# Editing a nanobody against PqqD

The target is coenzyme PQQ synthesis protein D (PqqD) from an unclassified Bradyrhizobium.

Target sequence: MSDVLKLTDTVSRARKHLATEVDDNFILMSIEHGVYCGLDTIGSDVWRRLARPTPVATLRDAVVAEYRGDHEQITADILELLTSLRKLGLVDVG

Starting nanobody, numbered sequentially along its chain: QVQLAESGGGLVQAGGSLRLSCAASGRDTNLNYMGWFRQAPGKERDFVAGIGSAFNFIYYADSVKGRFTITRDNYKNTLYLQMDSLKPEDTAVYYCKGARYDLDTGDESDVWGQGTLVTVSS

Computed backbone of the complex, before any changes:
Amino acid sequence: MSDVLKLTDTVSRARKHLATEVDDNFILMSIEHGVYCGLDTIGSDVWRRLARPTPVATLRDAVVAEYRGDHEQITADILELLTSLRKLGLVDVG
Amino acid sequence: QVQLAESGGGLVQAGGSLRLSCAASGRDTNLNYMGWFRQAPGKERDFVAGIGSAFNFIYYADSVKGRFTITRDNYKNTLYLQMDSLKPEDTAVYYCKGARYDLDTGDESDVWGQGTLVTVSS
């Protein structure tokens, strides 16, 4: 599990996860890996958009359309977040 | 390449506290991920806590939730682990890990520190 996700990948929420929403932000737990994480506002928006399998490029376009910022930086940040969530067993690449 | 150096380990009584530091130096210190792992005698190296560079993403192993706090100082290129309410089970060599992601190739480059020993006596 050393690979970094790419825009051409499709991602979905892992089957064995728990998610709790507090003040519009998610707290996630990976049952298999025994870890907890909290997501900020943008990270929670990303998670919310993974209710169905989603191409990373589609997810990136949605975040760029909603949030003002450097598009290249937003793309890199999304790829980093999704890579981390995959390593934690919270998303699958399919 | 980047180099990691841990410090702050030592002997502490159960219920006590320690603060570990991991200084990143050298080239390419802009790491996508930094984290702490630990290895108890006769065990595999286990994840403790991690912090990503995007979206203030911070995560912890269940066994340390509420007792350990990870922070990162980007000016000093230093990762910290505040360990409170220490238990004998926390005795281990603690390792700092950094990772750099190559978004063009999809490759990950990992770097590890040398480790710092934490001993928690009962």

All structures and outcomes here are computed predictions, and none has been measured by experiment.

## Step 1

What happens when the nanobody has leucine in place of Tyr101 and glutamate in place of Asp104, both in CDR3?

Prediction: It should bind about as tightly as before, so the starting design remains the running best. Tyr101 lies against the target's Val4, Glu80 and Thr83, whereas leucine only grazes Glu80 and Lys87. Position 104 loses its faint touch on target Lys6. The binder's Ala54 replaces Asn32 in packing against Glu80.

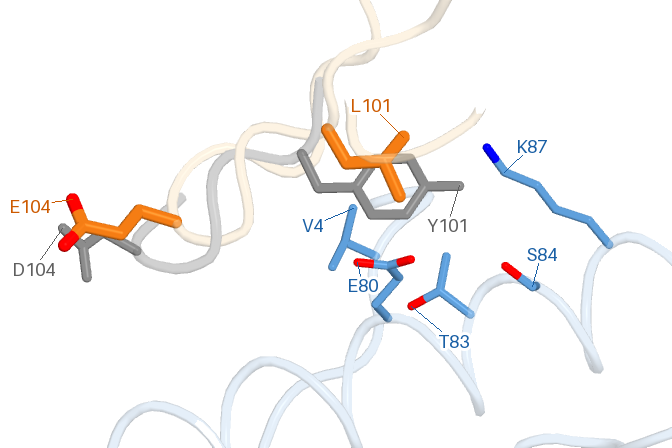
Leucine in place of Tyr101 and glutamate in place of Asp104, old side chains gray and new orange, with target Val4, Glu80, Thr83 and Lys87 in blue. These views use one predicted model apiece and draw its polar contacts as dashes; the text goes by what most predictions agree on, which may be fewer bonds.

## Step 2

Does isoleucine in place of Leu103, in CDR3, make a difference?

Prediction: The variant is expected to bind far more weakly and is dropped. Leu103 rests on the target's helical residues Ala76 and Leu79. Isoleucine branches nearer the backbone and may fit poorly there, though the variant has no reliable modelled position to confirm this.

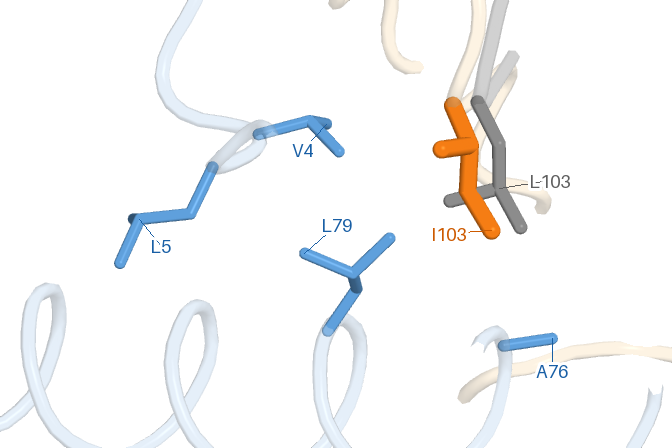
Isoleucine in place of Leu103, with target Val4, Ala76 and Leu79.

## Step 3

What about threonine in place of Tyr59, in CDR2?

Prediction: Modelled binding is much weaker, so tyrosine stays. Its ring spans target Cys37 on a strand and Leu88 on a helix. The variant's placement is uncertain, but threonine is probably too short to bridge them.

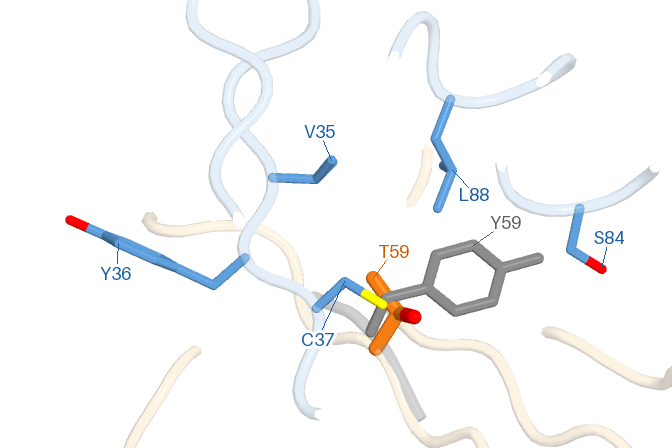
Threonine in place of Tyr59, with target Cys37 and Leu88.

## Step 4

How does the design fare with valine in place of Phe57, also in CDR2?

Prediction: It is expected to bind far more weakly, and phenylalanine is kept. The ring occupies a largely hydrophobic patch formed by target Cys37, Leu39, Leu81, Ser84, Leu85 and Leu88. Valine, which yields no dependable complex, would likely leave much of that patch uncovered.

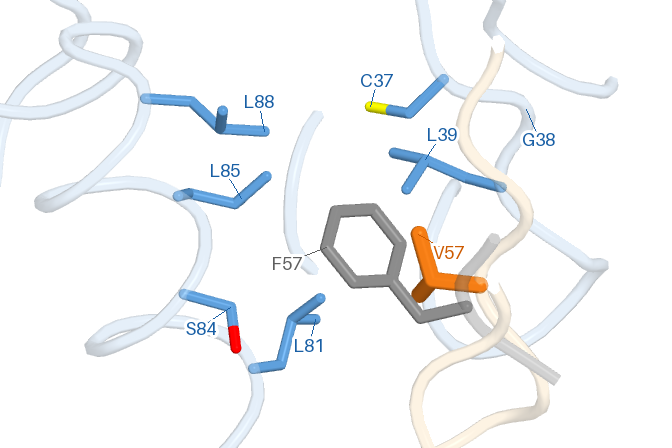
Valine in place of Phe57, with target Cys37, Leu39, Leu81, Leu85 and Leu88.

## Step 5

Next door in CDR2, what does asparagine in place of Ile58 do?

Prediction: Computed binding weakens sharply, and the edit is discarded. Ile58 only brushes target Tyr36, Cys37 and Gly38, and the variant cannot be placed reliably, so contacts do not explain the loss. Isoleucine may help hold its neighbours in position.

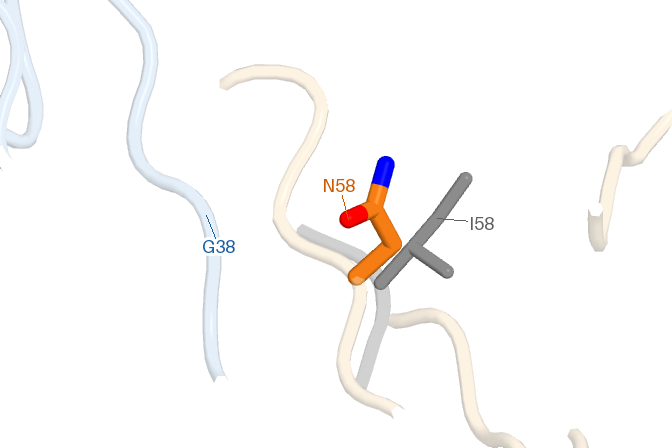
Asparagine in place of Ile58, with target Gly38.

## Step 6

What follows from threonine in place of Asn32 in CDR1, together with phenylalanine in place of Tyr101 in CDR3?

Prediction: This variant is expected to bind much more weakly, so neither edit is kept. Both original residues meet target Glu80, and Tyr101 also reaches Val4 and Thr83. The new contacts are uncertain, and the effects of the edits cannot be separated.

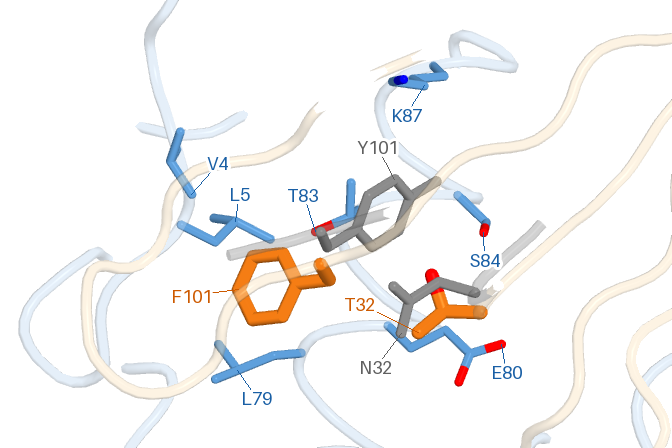
Threonine in place of Asn32 and phenylalanine in place of Tyr101, with target Val4, Glu80 and Thr83.

## Step 7

And aspartate in place of Asn32 in CDR1, with tryptophan in place of Phe55 in CDR2?

Prediction: Far weaker binding is expected, and the running best stands. Phe55 nestles among target Ile42, Asp77, Ile78 and Leu81. Tryptophan might crowd that site, or aspartate might repel target Glu80, but no trustworthy structure emerges to distinguish these possibilities.

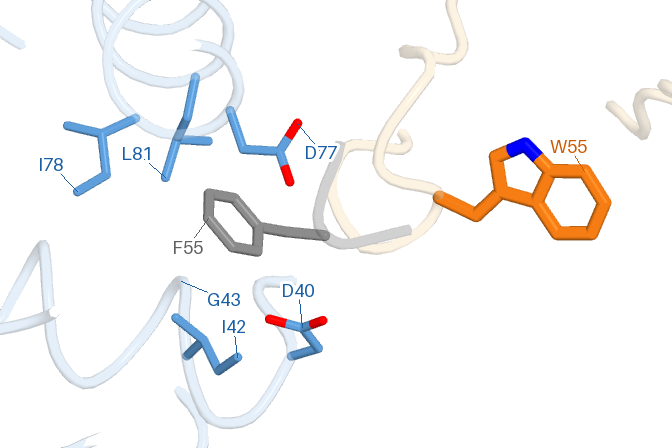
Tryptophan in place of Phe55, laid onto the earlier design's pose, with target Ile42, Asp77, Ile78 and Leu81.

## Step 8

What if CDR2 carries aspartate in place of Ser53?

Prediction: The nanobody is modelled to bind much more weakly, so serine remains. Ser53 hydrogen-bonds to target Glu80 through both backbone and side chain. Although the variant's arrangement is unresolved, aspartate would plausibly trade a hydrogen-bond donor for a repelling negative charge.

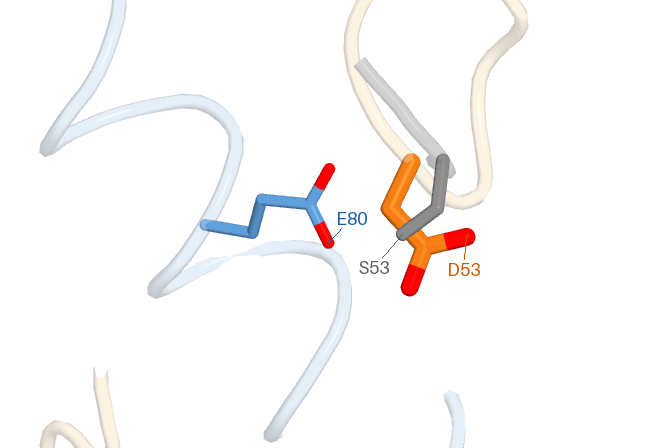
Aspartate in place of Ser53, laid onto the earlier design's pose, with target Glu80.

## Step 9

How does CDR3 respond to leucine in place of Tyr101 and arginine in place of Thr105?

Prediction: The variant is expected to bind more tightly and becomes the running best. Leucine keeps tyrosine's packing on target Glu80 but not on Val4 or Thr83. Thr105 grazes target Lys6, while arginine finds no lasting partner. As in step 1, the binder's Ala54 takes over packing against Glu80 from Asn32.

These contacts do not explain the gain. Added positive charge might suit the target's acidic Asp77 and Glu80, but neither edit is tested alone.

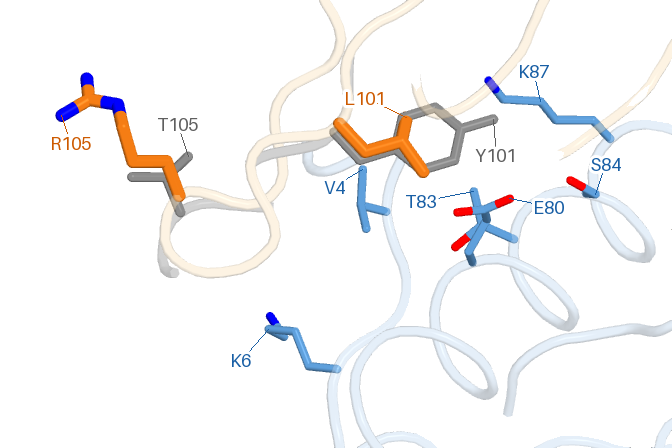
Leucine in place of Tyr101 and arginine in place of Thr105, with target Val4, Lys6, Glu80 and Thr83.

## Step 10

What comes of aspartate in place of Asn32 in CDR1, plus phenylalanine in place of Leu103 in CDR3?

Prediction: Computed binding is far weaker, and the pair is set aside. Asn32 hydrogen-bonds to target Glu80 in the running best, whereas aspartate brings a like charge close to it, suggesting repulsion. The binder's Ala54 also stops packing there. Phenylalanine keeps target Leu79, loses Ala76, and gains Val4 and Glu80.

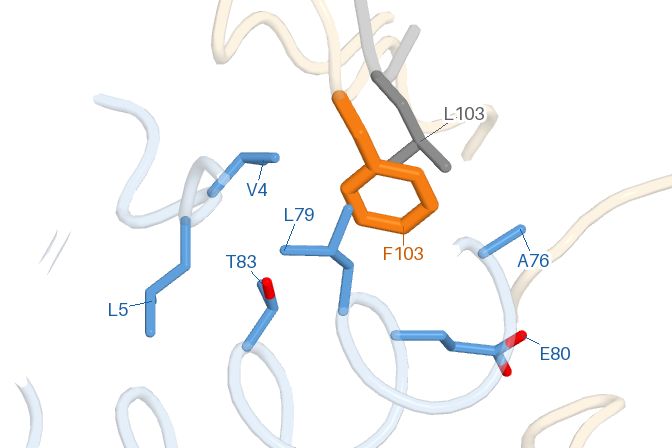
Phenylalanine in place of Leu103, with target Val4, Ala76, Leu79 and Glu80.

## Step 11

What does phenylalanine in place of the binder's Leu103 do alone?

Prediction: This design is modelled to bind more tightly and is the new running best. The larger ring retains target Ala76 and Leu79 while reaching Val4 and Glu80, probably covering this surface more fully. The binder's Asn32 replaces Ala54 in packing against Glu80, its Leu101 meets target Thr83, and its Lys97 nears the like-charged target Lys87. The comparison points to Asp32 as the liability in step 10.

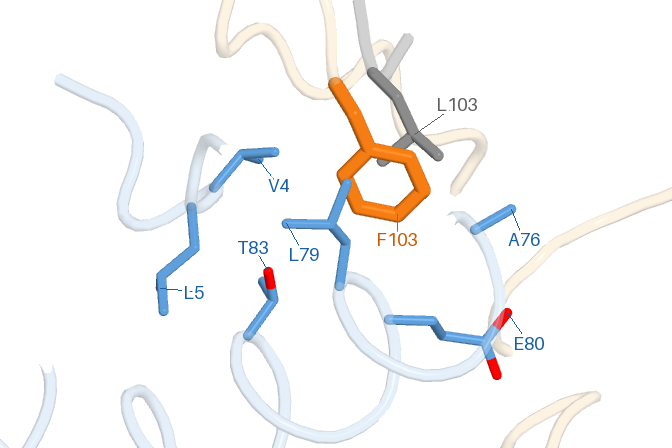
Phenylalanine in place of Leu103, with target Val4, Ala76, Leu79 and Glu80.

## Step 12

Back in CDR2, what about methionine in place of Phe57?

Prediction: The variant is expected to bind more weakly, so Phe57 stays. Methionine holds target Leu39 and Leu81 but lets go of Cys37, Ser84, Leu85 and Leu88. New contacts elsewhere, including a hydrogen bond from the binder's Tyr59 to target Ser84, apparently do not compensate. Together with valine's result, this suggests that the patch needs a broad ring as well as hydrophobicity.

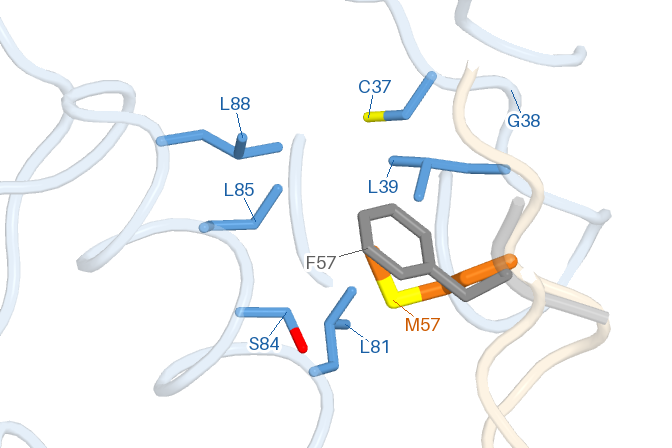
Methionine in place of Phe57, with target Cys37, Leu39, Leu81, Ser84 and Leu88.

## Step 13

Does valine in place of Tyr33, in CDR1, change anything?

Prediction: Tighter binding is expected, and valine joins the running best. Tyrosine makes no consistent target contact, whereas valine settles against target Glu80. The binder's Leu101 also reaches target Val4. The smaller side chain may let the surfaces seat more closely.

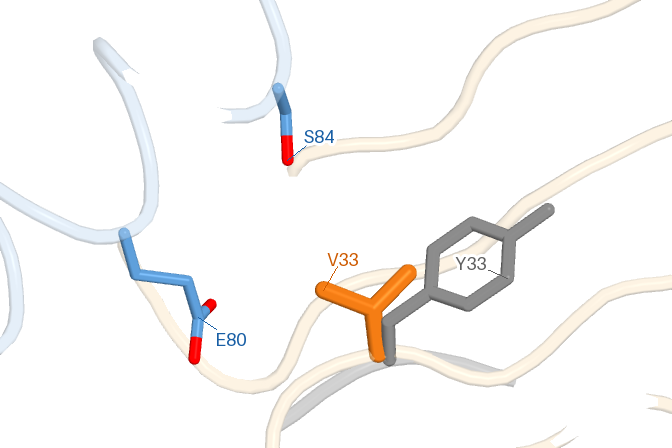
Valine in place of Tyr33, with target Glu80 and Ser84.

## Step 14

What happens now with leucine in place of Phe103, restoring the original CDR3 residue?

Prediction: The design is computed to bind far more weakly, so phenylalanine is retained. Leucine still meets target Ala76 and Leu79 but gives up Val4 and Glu80, supporting the idea that the ring's reach matters.

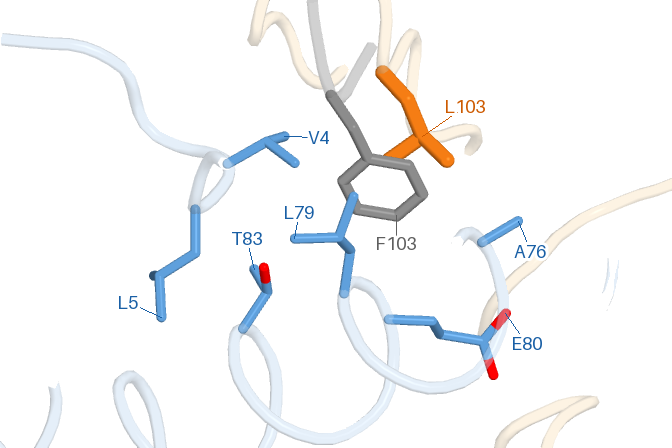
Leucine in place of Phe103, with target Val4, Ala76, Leu79 and Glu80.

## Step 15

How about serine in place of Gly52 and threonine in place of Ile58, both in CDR2?

Prediction: Much weaker binding is expected, and both edits are dropped. Gly52 lightly touches target Glu80, and Ile58 skims target Cys37 and Gly38. With no reliable structure for the variant, the cause remains open: serine may crowd the loop, or threonine may support it less well.

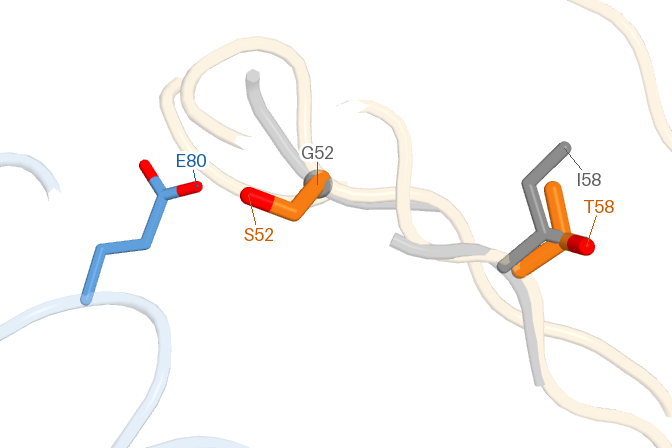
Serine in place of Gly52 and threonine in place of Ile58, laid onto the earlier design's pose, with target Glu80.

## Step 16

What is the effect of phenylalanine in place of Tyr59, in CDR2?

Prediction: Modelled binding is essentially unchanged, and the running best keeps tyrosine. Either ring lies against target Cys37 and Leu88. Given threonine's result, the ring seems to matter and the hydroxyl seems dispensable.

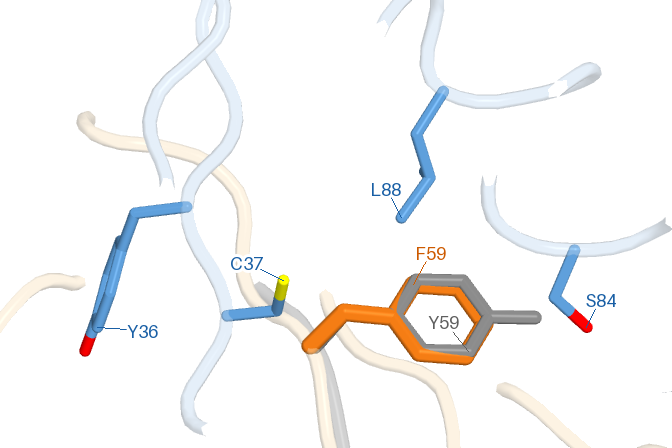
Phenylalanine in place of Tyr59, with target Cys37, Ser84 and Leu88.

## What does this target want from a binder?

The best design comes from step 13 and is predicted to bind far more tightly than the start. It carries valine in place of Tyr33, leucine in place of Tyr101, phenylalanine in place of Leu103 and arginine in place of Thr105.

Final sequence: QVQLAESGGGLVQAGGSLRLSCAASGRDTNLNVMGWFRQAPGKERDFVAGIGSAFNFIYYADSVKGRFTITRDNYKNTLYLQMDSLKPEDTAVYYCKGARLDFDRGDESDVWGQGTLVTVSS

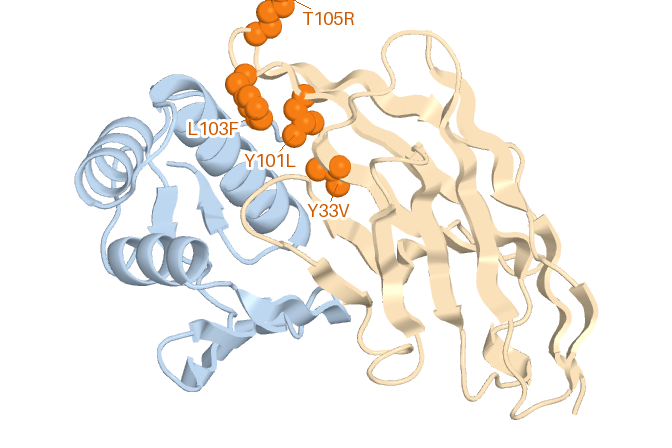
The whole final complex, with the target pale blue, the binder pale orange and side chains that differ from the start as orange spheres.

The predictions favor aromatic rings on the target's hydrophobic patches: the binder's Phe57 and Phe103, with tyrosine or phenylalanine at 59. Its Phe55 also packs there, though it is never edited alone. Further untested support comes from the binder's Tyr60 and Asp62, which form backbone hydrogen bonds with target Tyr36 and Gly34, and its Glu108, which forms a salt bridge with target Lys87.

Around target Glu80, the predictions favor neutral hydrogen-bond donors at binder positions 32 and 53 and a compact valine at 33, with Leu101 and Arg105 supported only as a pair. They argue against acidic side chains beside Glu80, non-aromatic replacements for the binder's rings at 57, 59 and 103, and polar replacements for its Ile58.